# Editing a minibinder against ribosomal protein S18-alanine N-acetyltransferase

The target is ribosomal protein S18-alanine N-acetyltransferase from Candidatus Accumulibacter.

Target sequence: MSAVLAPRVEMLRMGSGDIDEMLAIENRVHPFPWTRGNFLDSIASGYSAWGCRVTGELIGYCVLMIAVDEAHLLNLTVAEKRQGMGFGARVLSHAMRVARQAGALILWLEVRPSNGKALALYRNFGFRQVGVRRGYYQATDGAEDALVMKHDLAEVSA

Starting binder sequence: MIFSPAYNEIMRMLAEAETPPEGQNAYEVAKDYLDEGYLSDEEFKIILEEARRVLAEMAFRARKRQ

The two are predicted to dock like this:
Amino acid sequence: MSAVLAPRVEMLRMGSGDIDEMLAIENRVHPFPWTRGNFLDSIASGYSAWGCRVTGELIGYCVLMIAVDEAHLLNLTVAEKRQGMGFGARVLSHAMRVARQAGALILWLEVRPSNGKALALYRNFGFRQVGVRRGYYQATDGAEDALVMKHDLAEVSA
Amino acid sequence: MIFSPAYNEIMRMLAEAETPPEGQNAYEVAKDYLDEGYLSDEEFKIILEEARRVLAEMAFRARKRQ
């Protein structure tokens, strides 16, 4: 059986038992990481948390809030050593499918202008900038604006 | 525009909501009221926009830390 020789990539729902693994990645990737409490509150609030595992190893995750007829991508993270390998697109694609299946018409997110990799990812997926939240993010020199982006989920191919 | 007691109740629930489940609950009650005839279509449209705003702001606060 050669299935054991191919890496197994799975998107799995995350629960409170997965928080330590997510924190380990979060703390290495983000300059202002989510706390344990933020992850706990997200799961307790019923948000959709999904992890990407490669042969059991957590390599990326997202947290998605579906509310009314819209969705909000609250966190999308890929382990530092796994970036640039297409896993961000895999996680984002799954988040969009989950949101669409839940009936969301729009997926919203914020991103730092300085995060060129994330911007490229979102633009390649058809997200469009529609606004700015001034001083939204912490930065070493005070604050950084957030670009507000959206994607119309009713459009299957952009 | 004269707003119904049902409308005022929902808007109060949205104003008092501190968590996403509380905001979502206000929206779900509004849907029930619309189906039962206690809200007009115009009242529901305003409620829908307010619910989106309230929940979106909660989402923005949750993301601010990254």

All structures and binding outcomes here are computational predictions, and none has been measured.

## Gln24→Met + Ala59→Tyr

In the starting design, our initial template, Gln24 in helix 2 touches target Ala67 and hydrogen-bonds to the backbone of target Val68. Binder Ala59 in helix 3 rests against target Met65 and His72. What happens when methionine and tyrosine replace them?

The modelled interface deteriorates sharply, and the candidate cannot be placed reliably on the target. Losing the hydrogen bond or crowding position 59 could be responsible. The template stays.

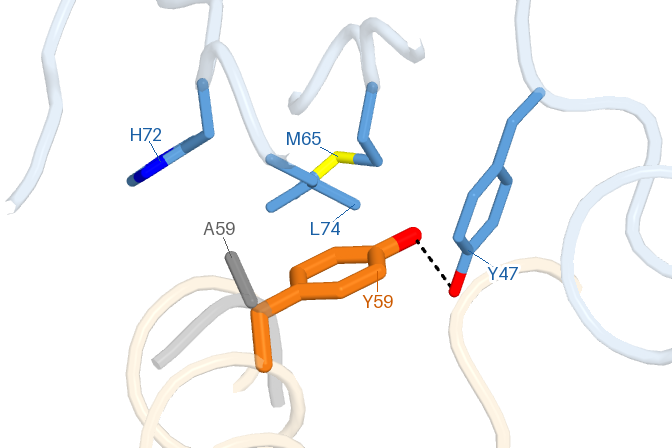
Ala59→Tyr near target Tyr47, Met65, His72 and Leu74, with the old side chain gray, the new one orange and target residues blue. Throughout, dashed lines are the polar contacts of just the one model drawn; some don't hold up in repeat predictions, and the text doesn't count them.

## Gln24→Leu

Can leucine stand in for binder Gln24, with its contact to target Ala67 and its bond to the Val68 backbone?

Predicted affinity falls, and the binding position becomes uncertain. Like methionine, leucine has no side-chain hydrogen-bond donor, so the amide probably matters here. We keep glutamine.

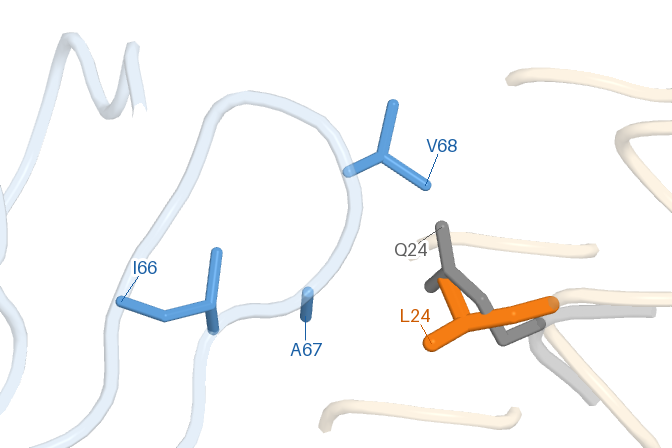
Gln24→Leu beside target Ile66, Ala67 and Val68.

## Arg52→Lys + Glu57→Ser

In helix 3, binder Arg52 forms a salt bridge with target Asp69 and leans on Glu70, while binder Glu57 pairs with target Arg133. What follows from shortening both, keeping only the positive charge?

The pair is expected to reduce affinity, and no dependable complex emerges. Serine cannot form a salt bridge and lysine has less reach than arginine, so either may contribute. Neither edit is kept.

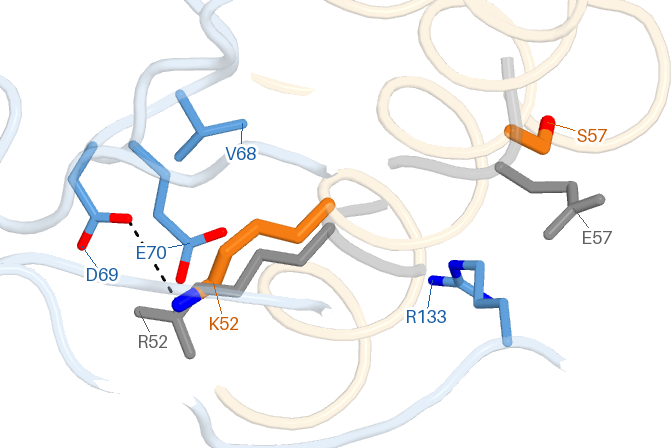
Arg52→Lys + Glu57→Ser with target Val68, Asp69, Glu70 and Arg133.

## Ala59→Ile

Binder Ala59 offers just a methyl group to target Met65 and His72. How does branched isoleucine fare there?

It is predicted to diminish binding, and the docking is again unresolved. Along with the tyrosine candidate, this suggests little spare room at position 59. Alanine remains.

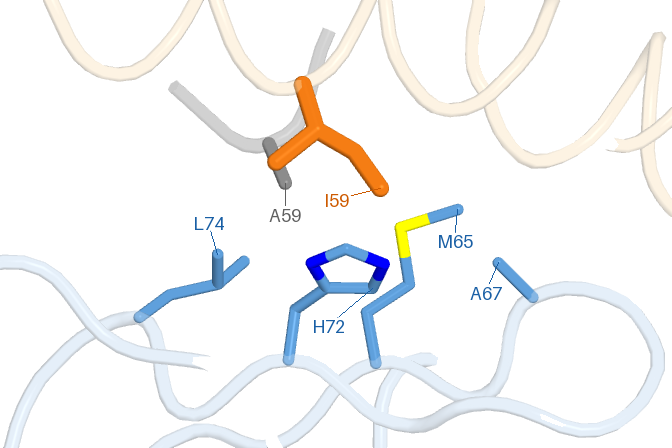
Ala59→Ile among target Met65, Ala67, His72 and Leu74.

## Ala62→Val

Nearly a turn further along helix 3, binder Ala62 only grazes target Trp34 and Leu74. What does valine do here?

The modelled interface improves, and this candidate becomes the template. Val62 sits against target Trp34, Tyr47 and Leu74, probably filling hydrophobic space that alanine leaves open. Similar edits can thus differ in effect according to the room around them.

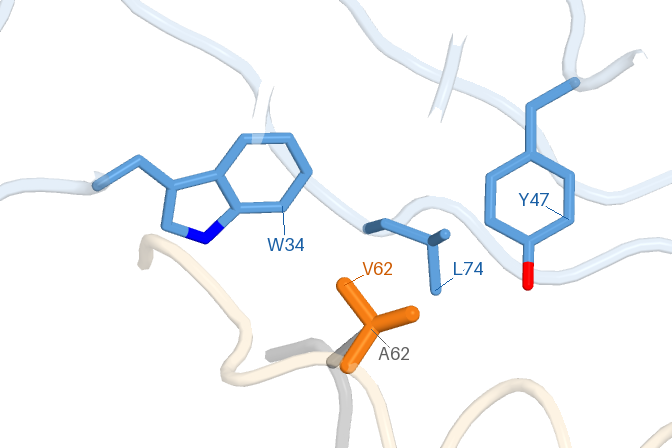
Ala62→Val with target Trp34, Tyr47 and Leu74.

## Lys64→Trp

Binder Lys64, at the end of helix 3, lies against target Tyr136. How does a large aromatic side chain compare?

Predicted affinity falls, so lysine stays. Trp64 meets target Trp34 instead, adding a backbone hydrogen bond, while binder Val62 loses target Leu74. The new contact seems to come at the cost of shifting the helix end.

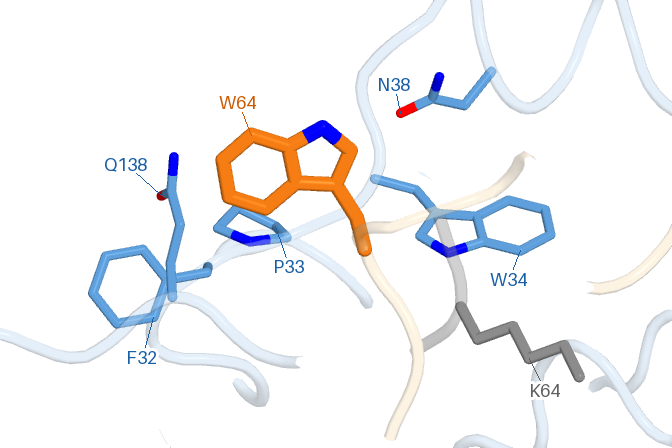
Lys64→Trp, with the old binder laid onto the new pose, near target Phe32, Pro33, Trp34, Asn38 and Gln138.

## Arg52→Leu

Binder Arg52 bridges to target Asp69 and touches Glu70. What if it becomes uncharged leucine?

The edit is expected to reduce affinity severely and leaves no trustworthy binding arrangement. The likely cause is a nonpolar group facing acidic residues that need a charged partner. The template is unchanged.

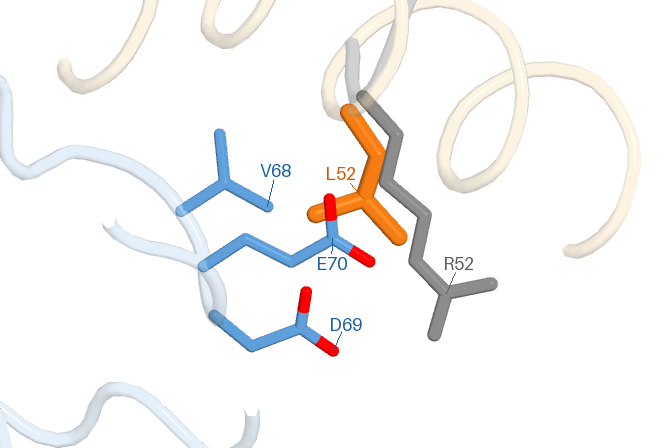
Arg52→Leu, with the variant laid onto the earlier design's pose, beside target Val68, Asp69 and Glu70.

## Phe60→Ser + Lys64→Arg

Binder Phe60 in helix 3 contacts target Glu110 and Arg133, and binder Lys64 contacts target Tyr136. What comes of removing the ring while swapping one positive residue for another?

The modelled interface deteriorates, and the pair is dropped. Both new residues make backbone hydrogen bonds to target Tyr136, and Arg64 also rests on it, but Ser60 loses the ring's contacts. That loss is a plausible cause, though it is not isolated.

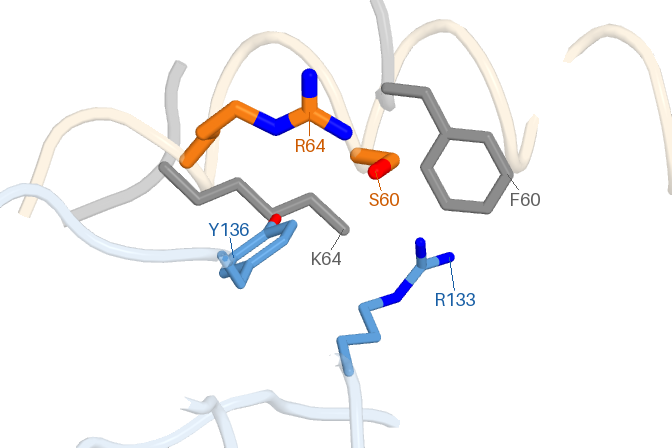
Phe60→Ser + Lys64→Arg, with the old binder laid onto the new pose, near target Arg133 and Tyr136.

## Arg63→Phe

In this template's model, binder Arg63 in helix 3 has no consistent partner on the target. Does phenylalanine change the picture?

It is predicted to diminish binding, and arginine is retained. Phe63 reaches target Trp34 and Asn38, but binder Val62 loses both Trp34 and Leu74. The ring may be competing with its neighbour for one surface.

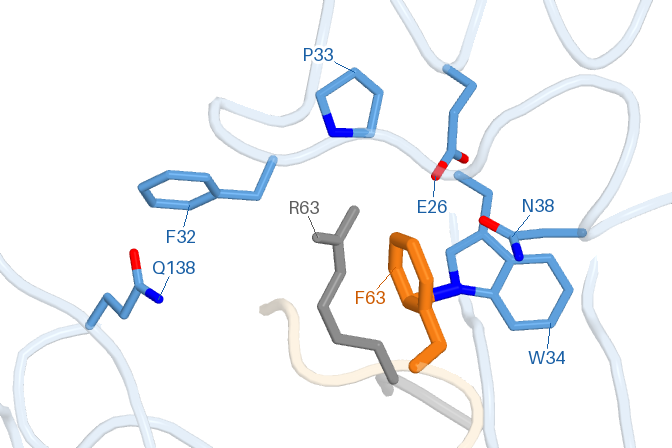
Arg63→Phe near target Glu26, Phe32, Trp34 and Asn38.

## Gly23→Leu

Binder Gly23 in helix 2 makes no lasting contact with the target. What happens when it gains a leucine side chain?

Predicted affinity rises, giving us a new template. Leu23 settles against target Ala67 and Val68, although binder Ala59 loses target Met65. Covering this nonpolar patch probably explains the gain, and leucine also favors helices more than glycine does.

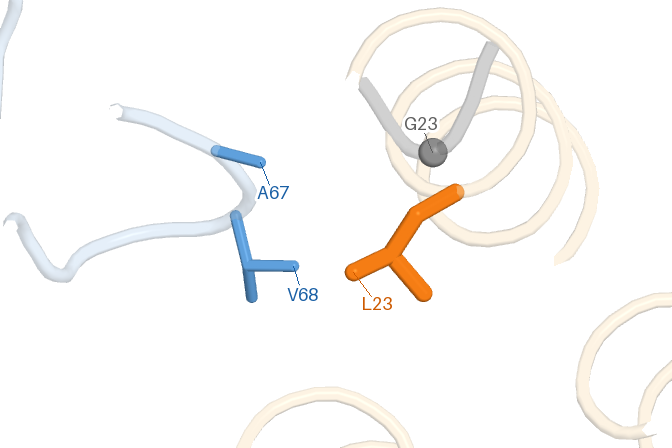
Gly23→Leu beside target Ala67 and Val68.

## Tyr27→Val + Arg63→Tyr

Binder Tyr27 in helix 2 touches target Val68, while binder Arg63 now just brushes target Tyr136 and Tyr137. How does the interface respond to valine at 27 and tyrosine at 63?

Predicted affinity holds about steady, and the template stays. Val27 still meets target Val68. Tyr63 hydrogen-bonds to the backbone of target Leu73 and lies against Leu73, Leu74, Leu109, Glu110 and Tyr136. These added contacts bring no net gain, and the structure does not show why.

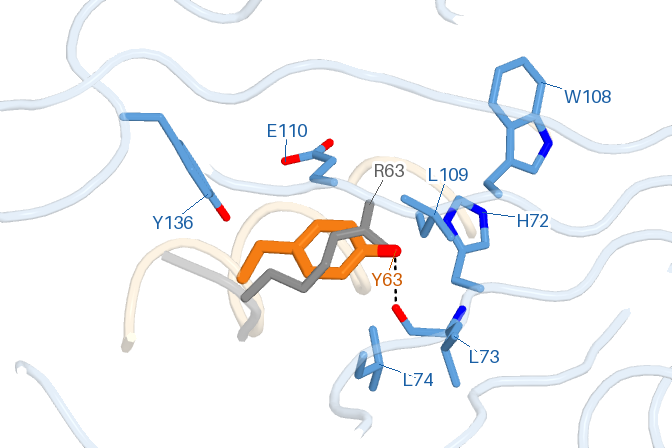
Arg63→Tyr among target Leu73, Leu74, Leu109, Glu110 and Tyr136.

## Tyr27→Ile

Does it matter whether tyrosine or isoleucine meets target Val68 from binder position 27?

The modelled interface is essentially unchanged, and we keep tyrosine. Ile27 preserves the contact, as valine does, suggesting that a modest nonpolar surface is enough.

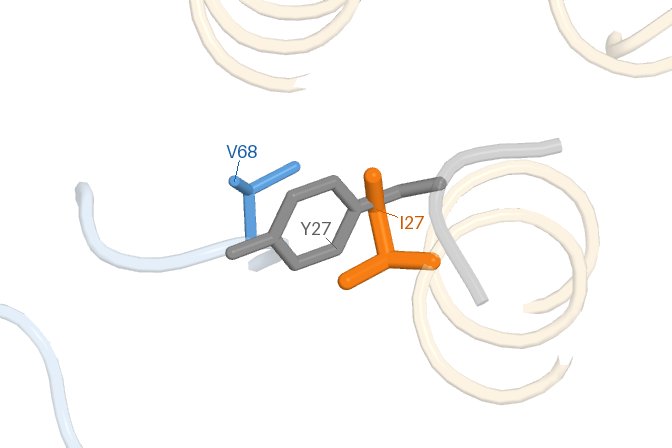
Tyr27→Ile beside target Val68.

## Leu23→Ala + Arg63→Met

Binder Leu23 covers target Ala67 and Val68, and binder Arg63 skims target Tyr136 and Tyr137. What do alanine and methionine do in their places?

Together they are expected to reduce affinity and are not adopted. Met63 contacts target Leu74 and Tyr136, and binder Ala59 regains target Met65, but Ala23 hardly reaches target Val68. Uncovering that patch would fit the earlier glycine comparison, though methionine may share responsibility.

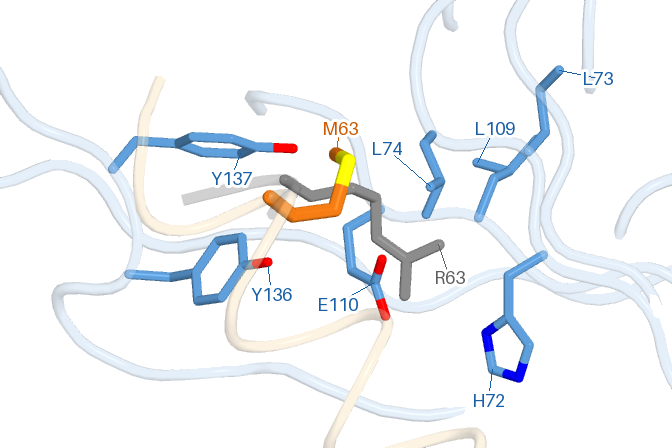
Arg63→Met near target His72, Leu74, Glu110 and Tyr136.

## Leu55→Asn

Binder Leu55 in helix 3 nestles among target Met65, Ala67, Glu70 and His72. How does a polar residue of similar size do?

Predicted affinity falls, so leucine stays. Asn55 hydrogen-bonds to the backbones of target Ala67 and Glu70 but gives up leucine's packing. The bonds apparently do not repay that loss, perhaps because burying an amide means stripping away its water.

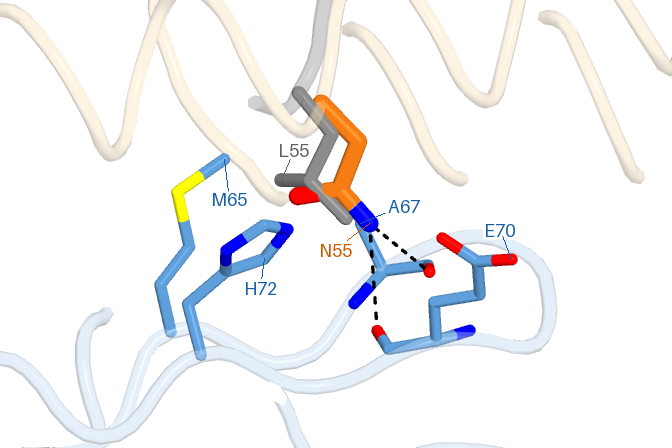
Leu55→Asn among target Met65, Ala67, Glu70 and His72.

## Arg52→Lys + Leu55→Met

Binder Arg52 pairs with target Asp69 and touches Glu70, and binder Leu55 meets target Met65, Ala67, Glu70 and His72. What is the effect of two conservative edits?

The modelled interface deteriorates, and the template stands. Lys52 bridges to both acidic residues and Met55 keeps leucine's partners, yet binder Leu23 and Ala51 lose target Val68. A change in fit around that loop may be the cost, but we cannot assign it to either edit.

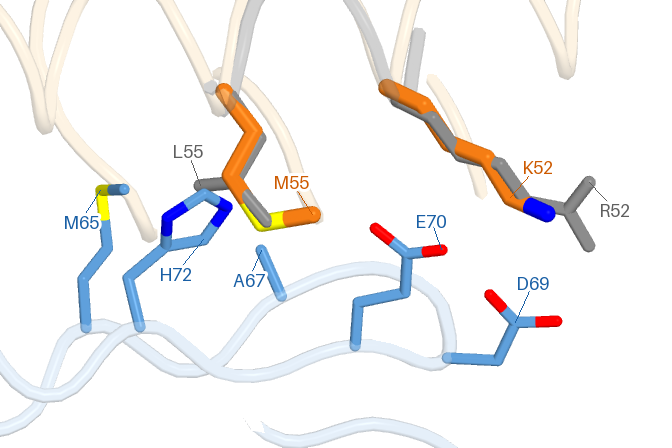
Arg52→Lys + Leu55→Met with target Met65, Ala67, Asp69, Glu70 and His72.

## Leu23→Lys

Binder Leu23 rests on target Ala67 and Val68. What about lysine, a long chain with a charged tip?

It is predicted to diminish binding greatly and is discarded. Lys23 makes only glancing contact with target Ala67, and a new hydrogen bond from binder Gln66 to target His30 does not compensate. This nonpolar patch seems to need hydrophobic cover and to suit a charge poorly.

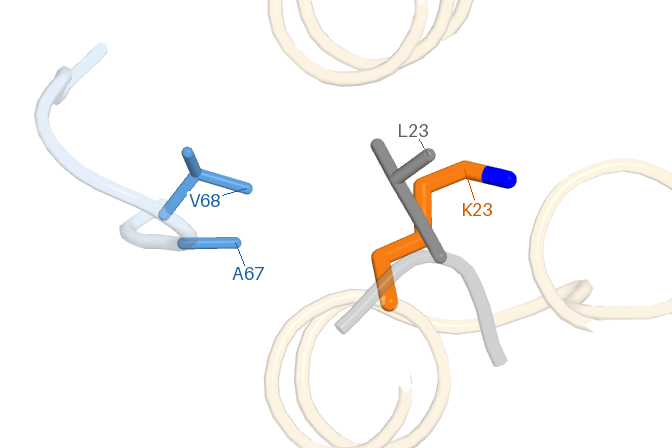
Leu23→Lys beside target Ala67 and Val68.

## Pro20→Leu + Phe60→Tyr

Binder Pro20 in helix 2 touches target Tyr47 and Met65. Binder Phe60 lies against target Arg133 and Tyr136, with a backbone hydrogen bond to the latter. What happens with leucine at 20 and tyrosine at 60?

The pair is expected to enhance affinity, and both edits enter the template. Leu20 keeps proline's partners and adds target Ala67, while Tyr60 reproduces phenylalanine's contacts. Broader hydrophobic coverage is a reasonable explanation, but neither edit is tested alone.

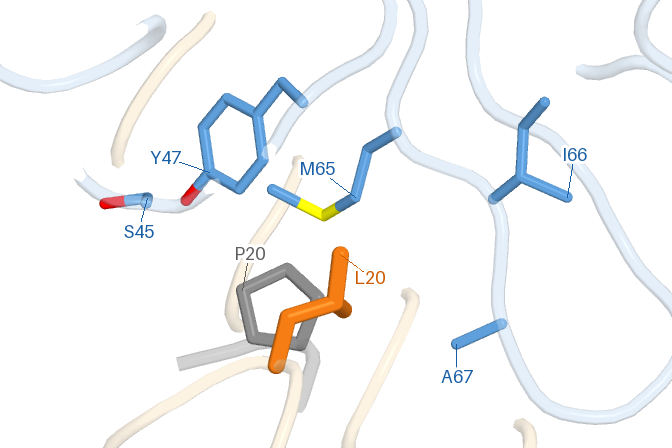
Pro20→Leu near target Ser45, Tyr47, Met65, Ile66 and Ala67.

## Arg52→Tyr

Binder Arg52 now forms salt bridges with both target Asp69 and Glu70. Can tyrosine, neutral but able to hydrogen-bond, take that role?

Predicted affinity falls steeply, and arginine stays. Tyr52 touches target Val68, Asp69 and Glu70 and hydrogen-bonds to Asp69, but the salt bridges vanish, and binder Leu23 and Ala51 lose Val68. Both neutral replacements fare far worse, pointing to charge, while the lysine candidates hint that shape may matter too.

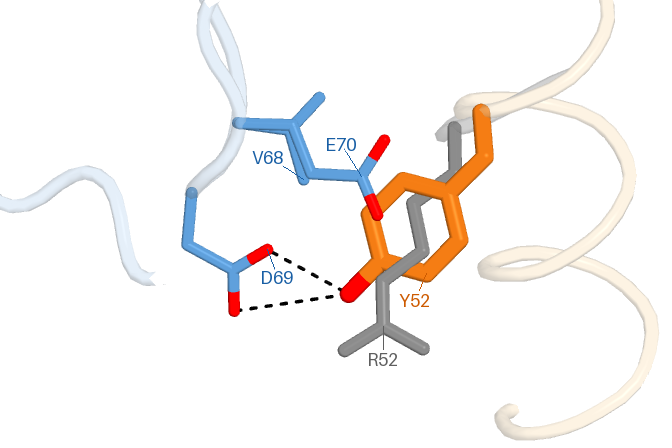
Arg52→Tyr beside target Val68, Asp69 and Glu70.

## Val62→Phe + Lys64→Ile

Binder Val62 contacts target Trp34 and Leu74, and binder Lys64 rests on target Tyr136 with a backbone hydrogen bond. Where do phenylalanine and isoleucine leave us?

Predicted affinity is about the same, and the template is retained. Phe62 keeps valine's partners and extends to target Asn38, Asp41, Ser42 and Tyr47. However, Ile64 has no stable partner, and binder Arg63 loses the contacts it has in this template with target Leu74 and Glu110, including the salt bridge. Gains and losses may cancel.

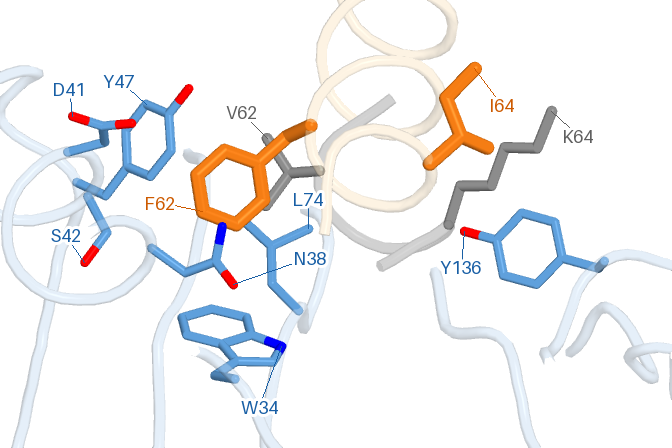
Val62→Phe + Lys64→Ile with target Trp34, Asn38, Asp41, Ser42, Tyr47, Leu74 and Tyr136.

## What this target wants from a binder

The best design carries Pro20→Leu + Gly23→Leu + Phe60→Tyr + Ala62→Val. Its predicted binding is far better than that of the start, and its interface is modelled with confidence.

Final binder sequence: MIFSPAYNEIMRMLAEAETLPELQNAYEVAKDYLDEGYLSDEEFKIILEEARRVLAEMAYRVRKRQ

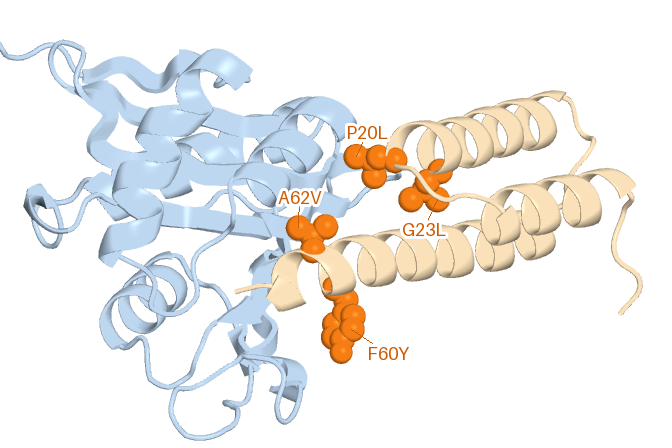
The whole final complex, with the target pale blue, the binder pale orange and side chains that differ from the start as orange spheres.

The predictions favor hydrophobic cover over target Tyr47, Met65, Ala67 and Val68, supplied by binder leucines at 20, 23 and 55. Binder position 27 accepts tyrosine or a branched nonpolar residue. Position 59, against target His72, does best with alanine, while valine at 62 suits target Trp34 and Leu74.

Among polar contacts, the models favor binder Arg52 facing target Asp69 and Glu70, and binder Gln24 bonding to the target Val68 backbone. Near target Arg133 and Tyr136, they support an aromatic residue at binder position 60, although it is edited only in pairs. Binder Arg63 pairs with target Glu110 and binder Lys64 meets target Tyr136, and no candidate replacing either comes out ahead.

The predictions argue against a neutral residue at binder position 52, a charge at 23, a polar residue at 55, bulk at 59 and loss of the amide at 24. They also disfavor large rings at 63 or 64 that gain contacts while pulling Val62 from its own.